Side-chain changes in a nanobody directed at a tail assembly chaperone

The helical surface of this tail assembly chaperone poses a mixed chemical problem. Nonpolar side chains lie among acids, bases and histidines, so a binder must cover the hydrophobic patches while accommodating polar groups that would otherwise face water. The binder here is a nanobody, with three variable loops (CDR1, CDR2 and CDR3) on a supporting framework.

Target sequence: MTARAHNPRPGVVLEIIRERETQHAVWGEQNHPAGTGPDVMLLGTLSRFSNLRDVAKVHTDIKAHAGKVTFADILVEEVFEALAEEDPAKLRAELIQVAAVAAQWAEAIDRAEAAR

Starting nanobody: EVQLVESGGRLVRTGGSLRLSCAASGYTFSEFTMGWFRQAPGKEREVVAAISKTGGYGWYADSVKGRFTISRDNAKNTVYLQMNSLKPEDTAVYYCARLRTVSSRSDEDAAKVYWGQGTQVTVSS

Backbone model:
Amino acid sequence: MTARAHNPRPGVVLEIIRERETQHAVWGEQNHPAGTGPDVMLLGTLSRFSNLRDVAKVHTDIKAHAGKVTFADILVEEVFEALAEEDPAKLRAELIQVAAVAAQWAEAIDRAEAAR
Amino acid sequence: EVQLVESGGRLVRTGGSLRLSCAASGYTFSEFTMGWFRQAPGKEREVVAAISKTGGYGWYADSVKGRFTISRDNAKNTVYLQMNSLKPEDTAVYYCARLRTVSSRSDEDAAKVYWGQGTQVTVSS
């Protein structure tokens, strides 16, 4: 037991499963093209996903070195890693990382709330 | 084992130019952000420039922007720093670095910064 109160509750992953069930109940099975790849343009005009991935990673790595990285920095970088990927197996792996960062962030919010 | 070996540091006059090289080995070079840092006497080590894994994006500290250019050759596992319009304030030991990856993955090696041994650059008045 840590010095903080232990507050057991359903995991963030269980909440994600419940949300997927709700989405399926509303929309059914959905199949859309990926829309990803290194040359795909964000919003049609802003920049290629590969460039945004490269920029986001450099800035995230510099901020981490300075002790200033945020969850937002990490999430943005992971999202552009996925958006710049055109190989389906590699894209799937990147999407798992995006979900893991989102879950990690939600867990951090829960810990901060429990510490009140 | 990750190894980074800098070369090219020497004494140059104010306004001069110098190119540093860093030979990397022991890892998949093309998967990592690389950087150049410097440490002047009595100061903390500071980032000078960083380059994306593809070489398509270079970031520069304000103090060197417009004067320094970072580049890489992934076929040769080498990162470069071209330094132009050198000033006495640029005098420092310059270090090549493999920057750590901030990731949700549990990969202890990728979470470490690796440094070269450094190369001395001295800019005389």

Every structure and binding outcome here is computed rather than measured. Numbering is sequential along each chain and follows no antibody scheme. Mutations are always in the nanobody, and each mutant is compared with the parent sequence, the best design up to that point.

R100P replaces a CDR3 arginine that only grazes target D61 and A64. The mutant scores far below the parent sequence. No reliable bound arrangement emerges, so contacts cannot explain the loss. Proline restricts the backbone and removes a charge, either of which may matter in this sequence background.

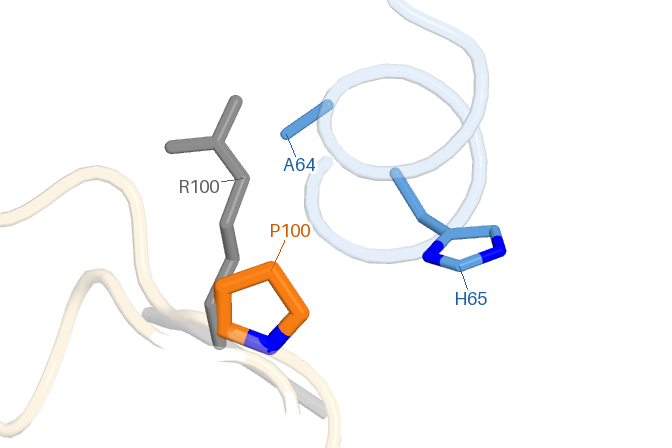
R100P near target A64 and H65, with the old side chain gray, the new one orange and target residues blue. Throughout, dashed lines are the polar contacts of just the one model drawn; the text follows the consensus of the predictions, so the two can differ.

K53D/G56N alters CDR2, where K53 sits near the similarly charged target R53 and G56 has no steady contact. The pair is predicted to stabilize the complex and is carried forward. Binder D53 forms a salt bridge with target R53 and rests against K57, despite lying near the acidic target D54, which binder N56 only brushes. Turning repulsion into attraction is the likely benefit, although the mutations are not tested separately.

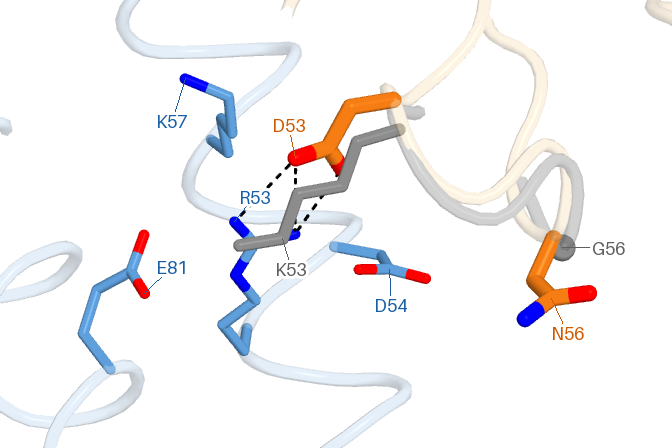
K53D/G56N with target R53, D54, K57 and E81.

A50M/D53Q/Y57M also changes CDR2. A50 lies against target I62, D53 pairs with target R53, and Y57 covers target D54, V55, V58 and H59, hydrogen bonding to the histidine. The result is a large predicted loss, with no dependable model of the complex. Crowding at position 50, the missing charge and the missing aromatic ring could each contribute.

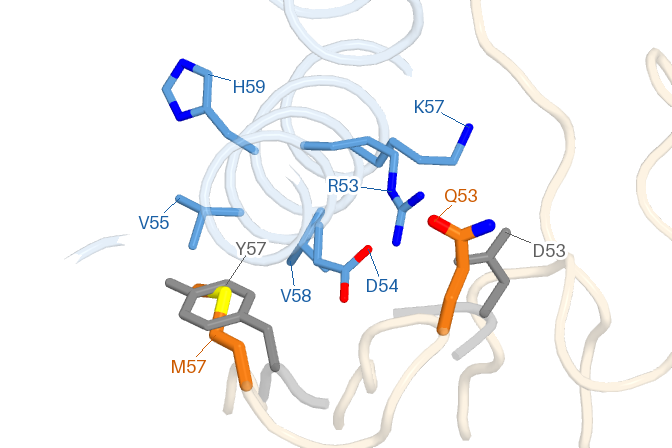
Y57M and D53Q with target R53, D54, V55, K57, V58 and H59.

S52M/L99Y enlarges a CDR2 serine touching target D54 and a CDR3 leucine touching target D61. It is predicted to impair binding severely, and the nanobody cannot be placed with confidence. One or both positions may lack room for a bigger side chain.

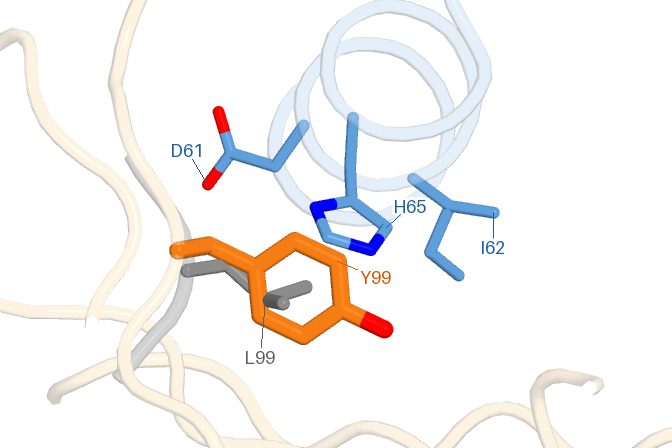
L99Y beside target D61, I62 and H65.

I51M/T54Y replaces two CDR2 residues, an isoleucine that scarcely reaches target V58 and a threonine hydrogen bonded to target D54. The mutant scores below the parent sequence. M51 remains peripheral, while Y54 lies against target R53 and D54 without the hydrogen bond. Binder N56 now bonds to that aspartate, but binder V113 loses contact with target H65. A small hydroxyl side chain may fit position 54 better than a ring does.

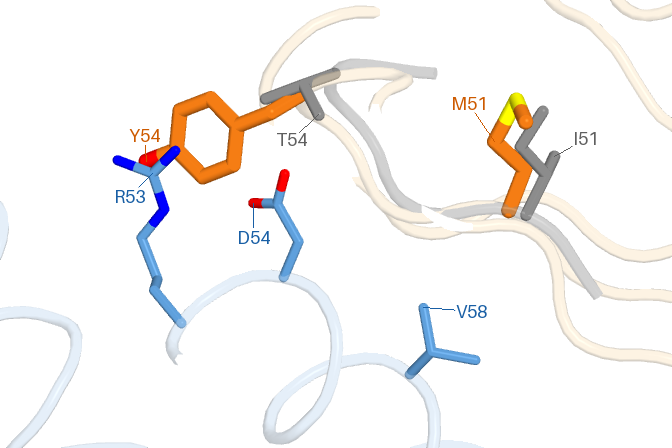
T54Y and I51M with target R53, D54 and V58.

R105T/V113T introduces two threonines into CDR3, where R105 contacts target Q97 and V113 contacts target H65. Predicted binding is essentially unchanged, and the parent sequence stays. T105 has no steady partner and T113 only skims the histidine. New contacts elsewhere, including a hydrogen bond from binder S103 to target E77, may offset these losses.

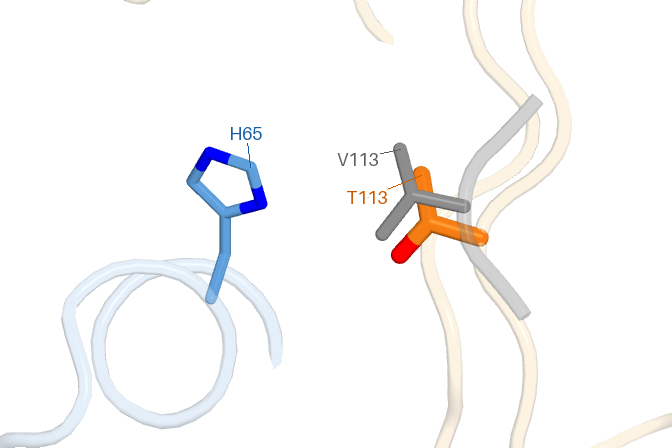
V113T beside target H65.

T101K/V113L changes a CDR3 threonine at the fringe of target K57 and D61, along with the valine against target H65. The mutant scores about level with the parent sequence and is not retained. K101 only grazes target D61, and L113 only grazes target H65, while binder V102 gains contact with target A64. The longer side chains seem to find nothing useful to reach.

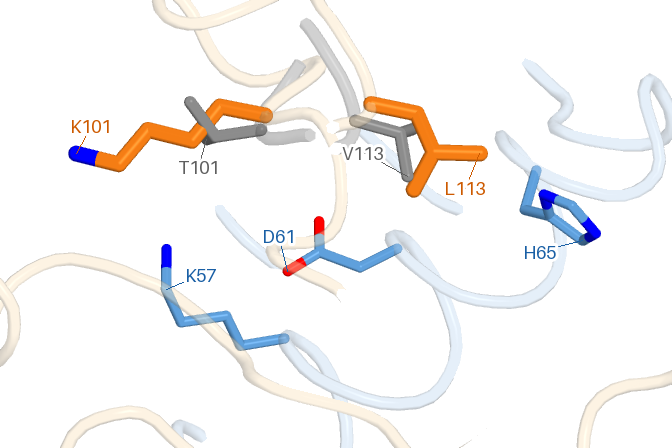
T101K/V113L with target K57, D61 and H65.

Y57M/W59V removes two CDR2 aromatics, the tyrosine spanning target D54, V55, V58 and H59 and the tryptophan against target I62. It is predicted to destabilize the complex greatly. M57 retains only target D54 and V55, losing the hydrogen bond to H59, and V59 meets target V58 instead of I62. Broad rings probably cover this helix in a way that aliphatic replacements cannot, though the share of each is unknown.

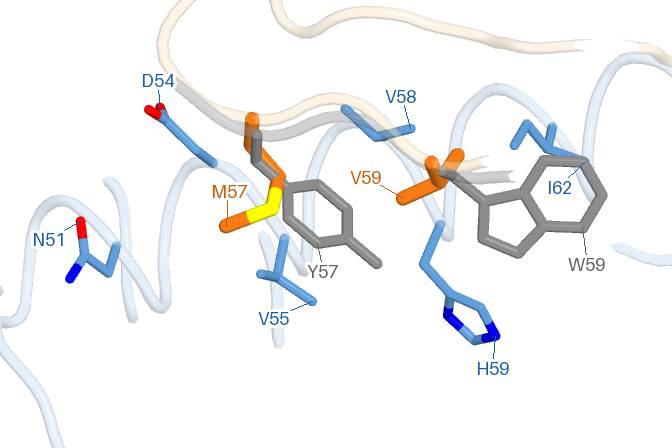
Y57M/W59V with target D54, V55, V58, H59 and I62.

T54E exchanges the CDR2 threonine bonded to target D54 for an acid. The outcome is a predicted loss. E54 makes no lasting contact, and both the salt bridge from binder D53 to target R53 and the packing of binder V113 against target H65 disappear. Glutamate cannot replace the hydroxyl as a donor and is probably repelled by the aspartate. Like the tyrosine mutant, this suggests a need for a short hydrogen bond donor.

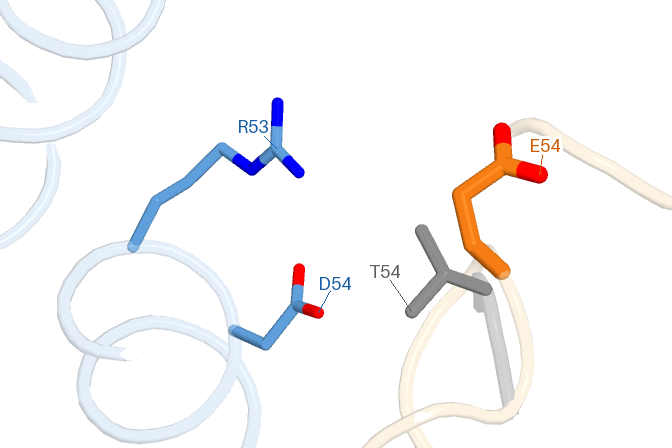
T54E near target R53 and D54.

E31R/R100P/T101S changes three residues with only marginal contacts: E31 in CDR1 with target K57, R100 in CDR3 with target D61 and A64, and T101 with target K57 and D61. The combination is predicted to improve binding and becomes the parent sequence. P100 settles against target A64 and H65, and binder L99 extends its contacts to target I62 and H65, while R31 and S101 remain marginal. Proline may shape the loop to fit the helix. However, R100P alone gives a large predicted loss in the starting nanobody, so any benefit appears to depend on its companions or on the earlier CDR2 mutations.

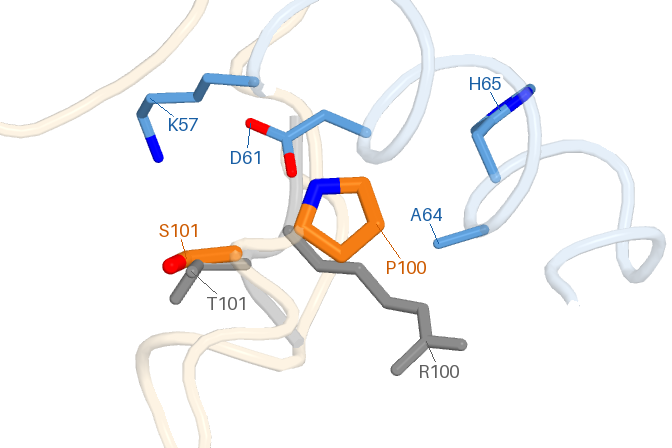
R100P and T101S with target K57, D61, A64 and H65.

V113T, now made alone, swaps a methyl for a hydroxyl in the CDR3 residue resting on target H65. It yields a predicted gain and is carried forward. T113 keeps the packing and adds a hydrogen bond to the histidine, plausibly because it combines valine's shape with a polar group. The neutral result for R105T/V113T may reflect the second mutation or the earlier loop sequence.

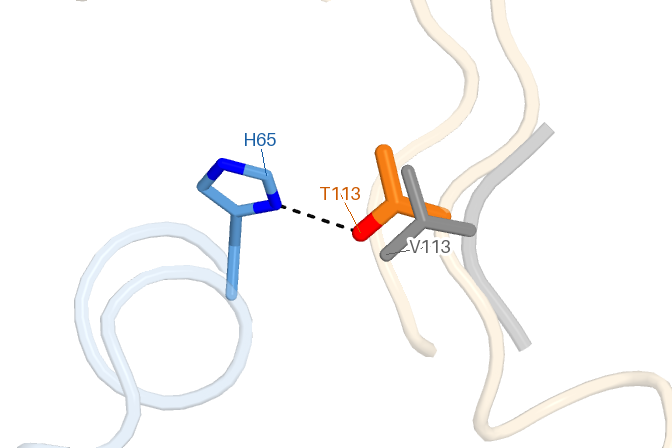
V113T next to target H65.

N56D/S104R/T113S alters a CDR2 asparagine brushing target D54, a CDR3 serine brushing target E78 and V101, and the threonine bonded to target H65. The mutant scores below the parent sequence. R104 gains a salt bridge to target E94, but D56 brings negative charge close to target D54, and S113 keeps its hydrogen bond without the packing. These costs may outweigh the new ion pair.

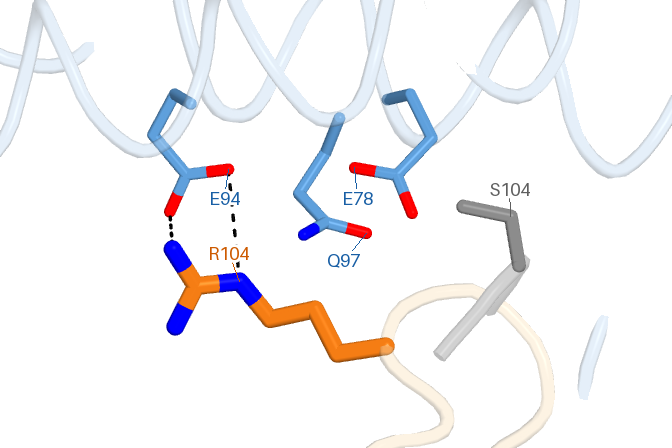
S104R with target E78, E94 and Q97, the old binder superimposed on the new pose.

S103T adds a methyl group to a CDR3 serine in faint contact with target E78. The predicted effect is neutral, and the mutation is not kept. T103 hydrogen bonds to target E77 and lies against both glutamates. The added contacts may merely repay the cost of displacing water from these acids.

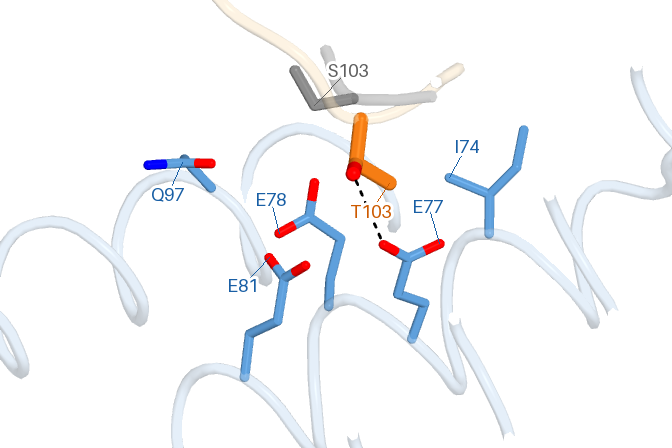
S103T with target I74, E77, E78, E81 and Q97.

D53S/L99I replaces the CDR2 aspartate paired with target R53 and the CDR3 leucine touching target D61, I62 and H65. The mutant scores far below the parent sequence. S53 has no stable contact, I99 keeps only target D61, and binder T33 and P100 also lose packing, although binder V102 and S103 gain hydrogen bonds. Losing the charge and moving the branch point toward the backbone may together unseat the loops.

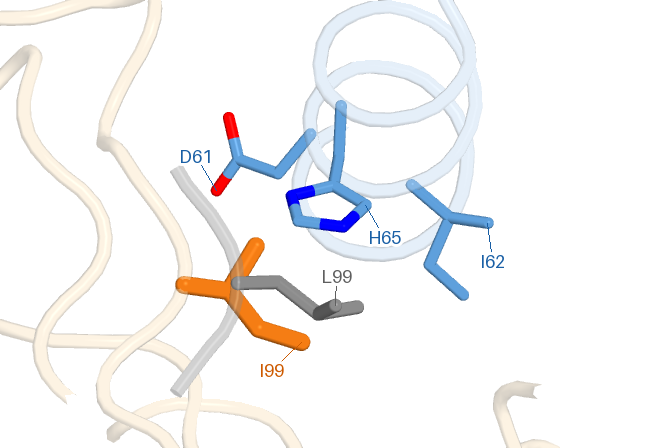
L99I beside target D61, I62 and H65.

T33V/S103T/S104R changes a CDR1 threonine that contacts target V58 and hydrogen bonds to target D61, plus two CDR3 serines at the edge of target E78. Predicted binding stays about the same, and the parent sequence is kept. V33 loses the hydrogen bond but contacts target K57, V58 and D61, T103 meets target E77 and E78, and R104 finds no steady partner. Size and shape may matter more than the hydroxyl at position 33.

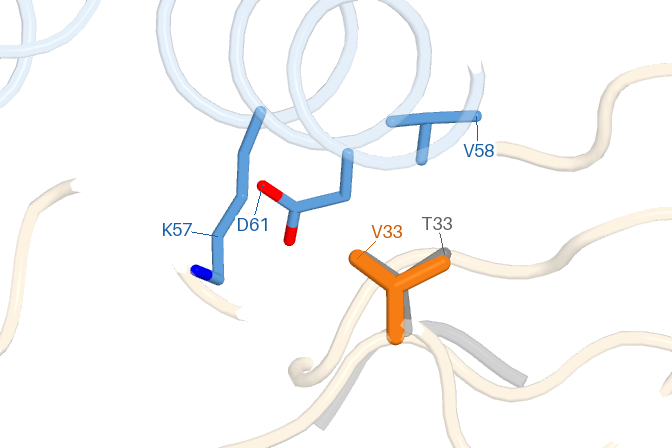
T33V with target K57, V58 and D61.

R31K/T33R/D53N modifies the CDR1 arginine grazing target K57, the threonine on target V58 and D61, and the CDR2 aspartate bridging to target R53. It is predicted to destabilize the complex severely, and no trustworthy pose results. Arginine may be too large for position 33, and asparagine cannot supply the salt bridge, but these effects cannot be separated.

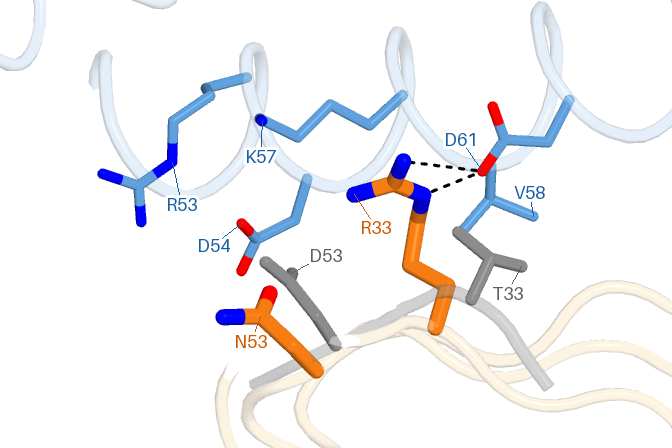
T33R and D53N with target R53, D54, K57, V58 and D61.

T33G/D53E/S104K removes the side chain lying on target V58 and D61, lengthens the acid paired with target R53, and replaces the serine near target E78 and V101. The predicted loss is large. G33 makes no steady contact, E53 pairs with target K57 instead, and K104 only skims target E78. Binder L99 also loses target I62 and H65. A gap at position 33 and a redirected salt bridge are both plausible causes.

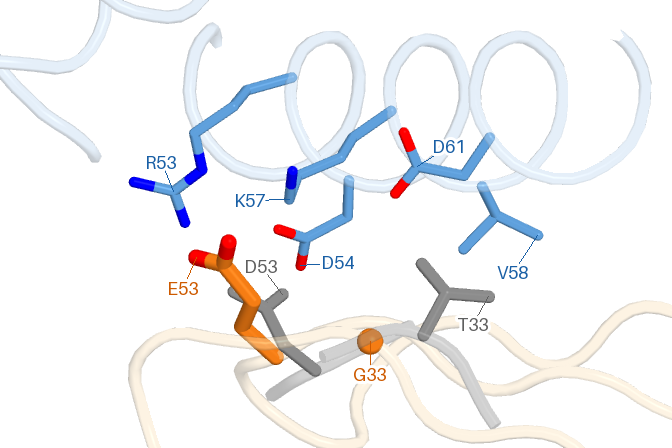
D53E and T33G with target R53, D54, K57, V58 and D61.

T33F/Y57L replaces the CDR1 threonine bonded to target D61 and the CDR2 tyrosine bonded to target H59, both of which touch target V58. It is predicted to impair binding greatly, leaving the bound orientation uncertain. Phenylalanine may crowd position 33, while leucine lacks the reach and hydroxyl of tyrosine.

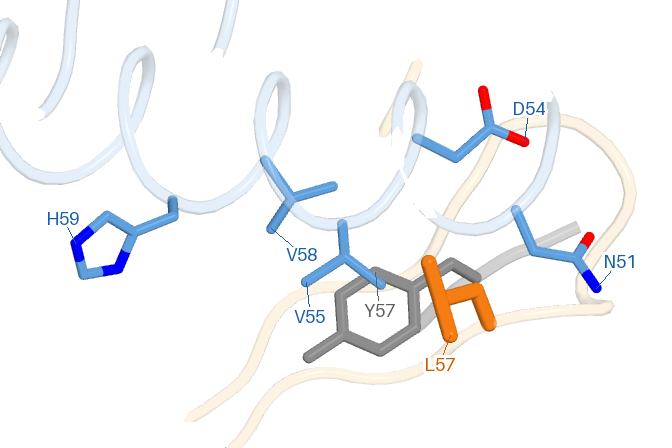
Y57L with target N51, D54, V55, V58 and H59.

The best design overall carries E31R/K53D/G56N/R100P/T101S/V113T. It scores far above the starting nanobody, and its interface is predicted with confidence.

Final nanobody: EVQLVESGGRLVRTGGSLRLSCAASGYTFSRFTMGWFRQAPGKEREVVAAISDTGNYGWYADSVKGRFTISRDNAKNTVYLQMNSLKPEDTAVYYCARLPSVSSRSDEDAAKTYWGQGTQVTVSS

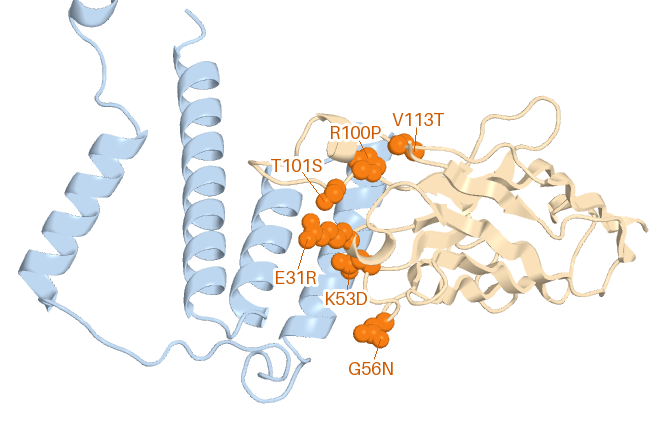
The whole final complex, with the target pale blue, the binder pale orange and side chains that differ from the start as orange spheres.

The predictions favor a binder that follows the target helix from R53 to H65. At one end, they favor aspartate at binder position 53 to pair with target R53, and small hydroxyl residues at 52 and 54 against target D54. In the middle, the binder's aromatic Y57 and W59 and small A50 cover target V55, V58, H59 and I62, while position 33 suits a compact branched residue, threonine or perhaps valine. At the other end, binder L99, P100 and T113 join framework F37 and W115 around target H65, with binder V102 nearby on target T60 and I74. Threonine at 113 offers both packing and a hydrogen bond, whereas proline at 100 is favored only in combination with other mutations.

The predictions disfavor glutamate at binder position 54. With less certainty, because the mutations come in groups, they also disfavor an acid at 56, added bulk at 33, 50, 52 or 54, glycine at 33, and replacement of binder D53, Y57, W59 or L99. Mutants with extra contacts from binder positions 103 and 104 show no predicted gain, so the fit along the central helix appears to matter most.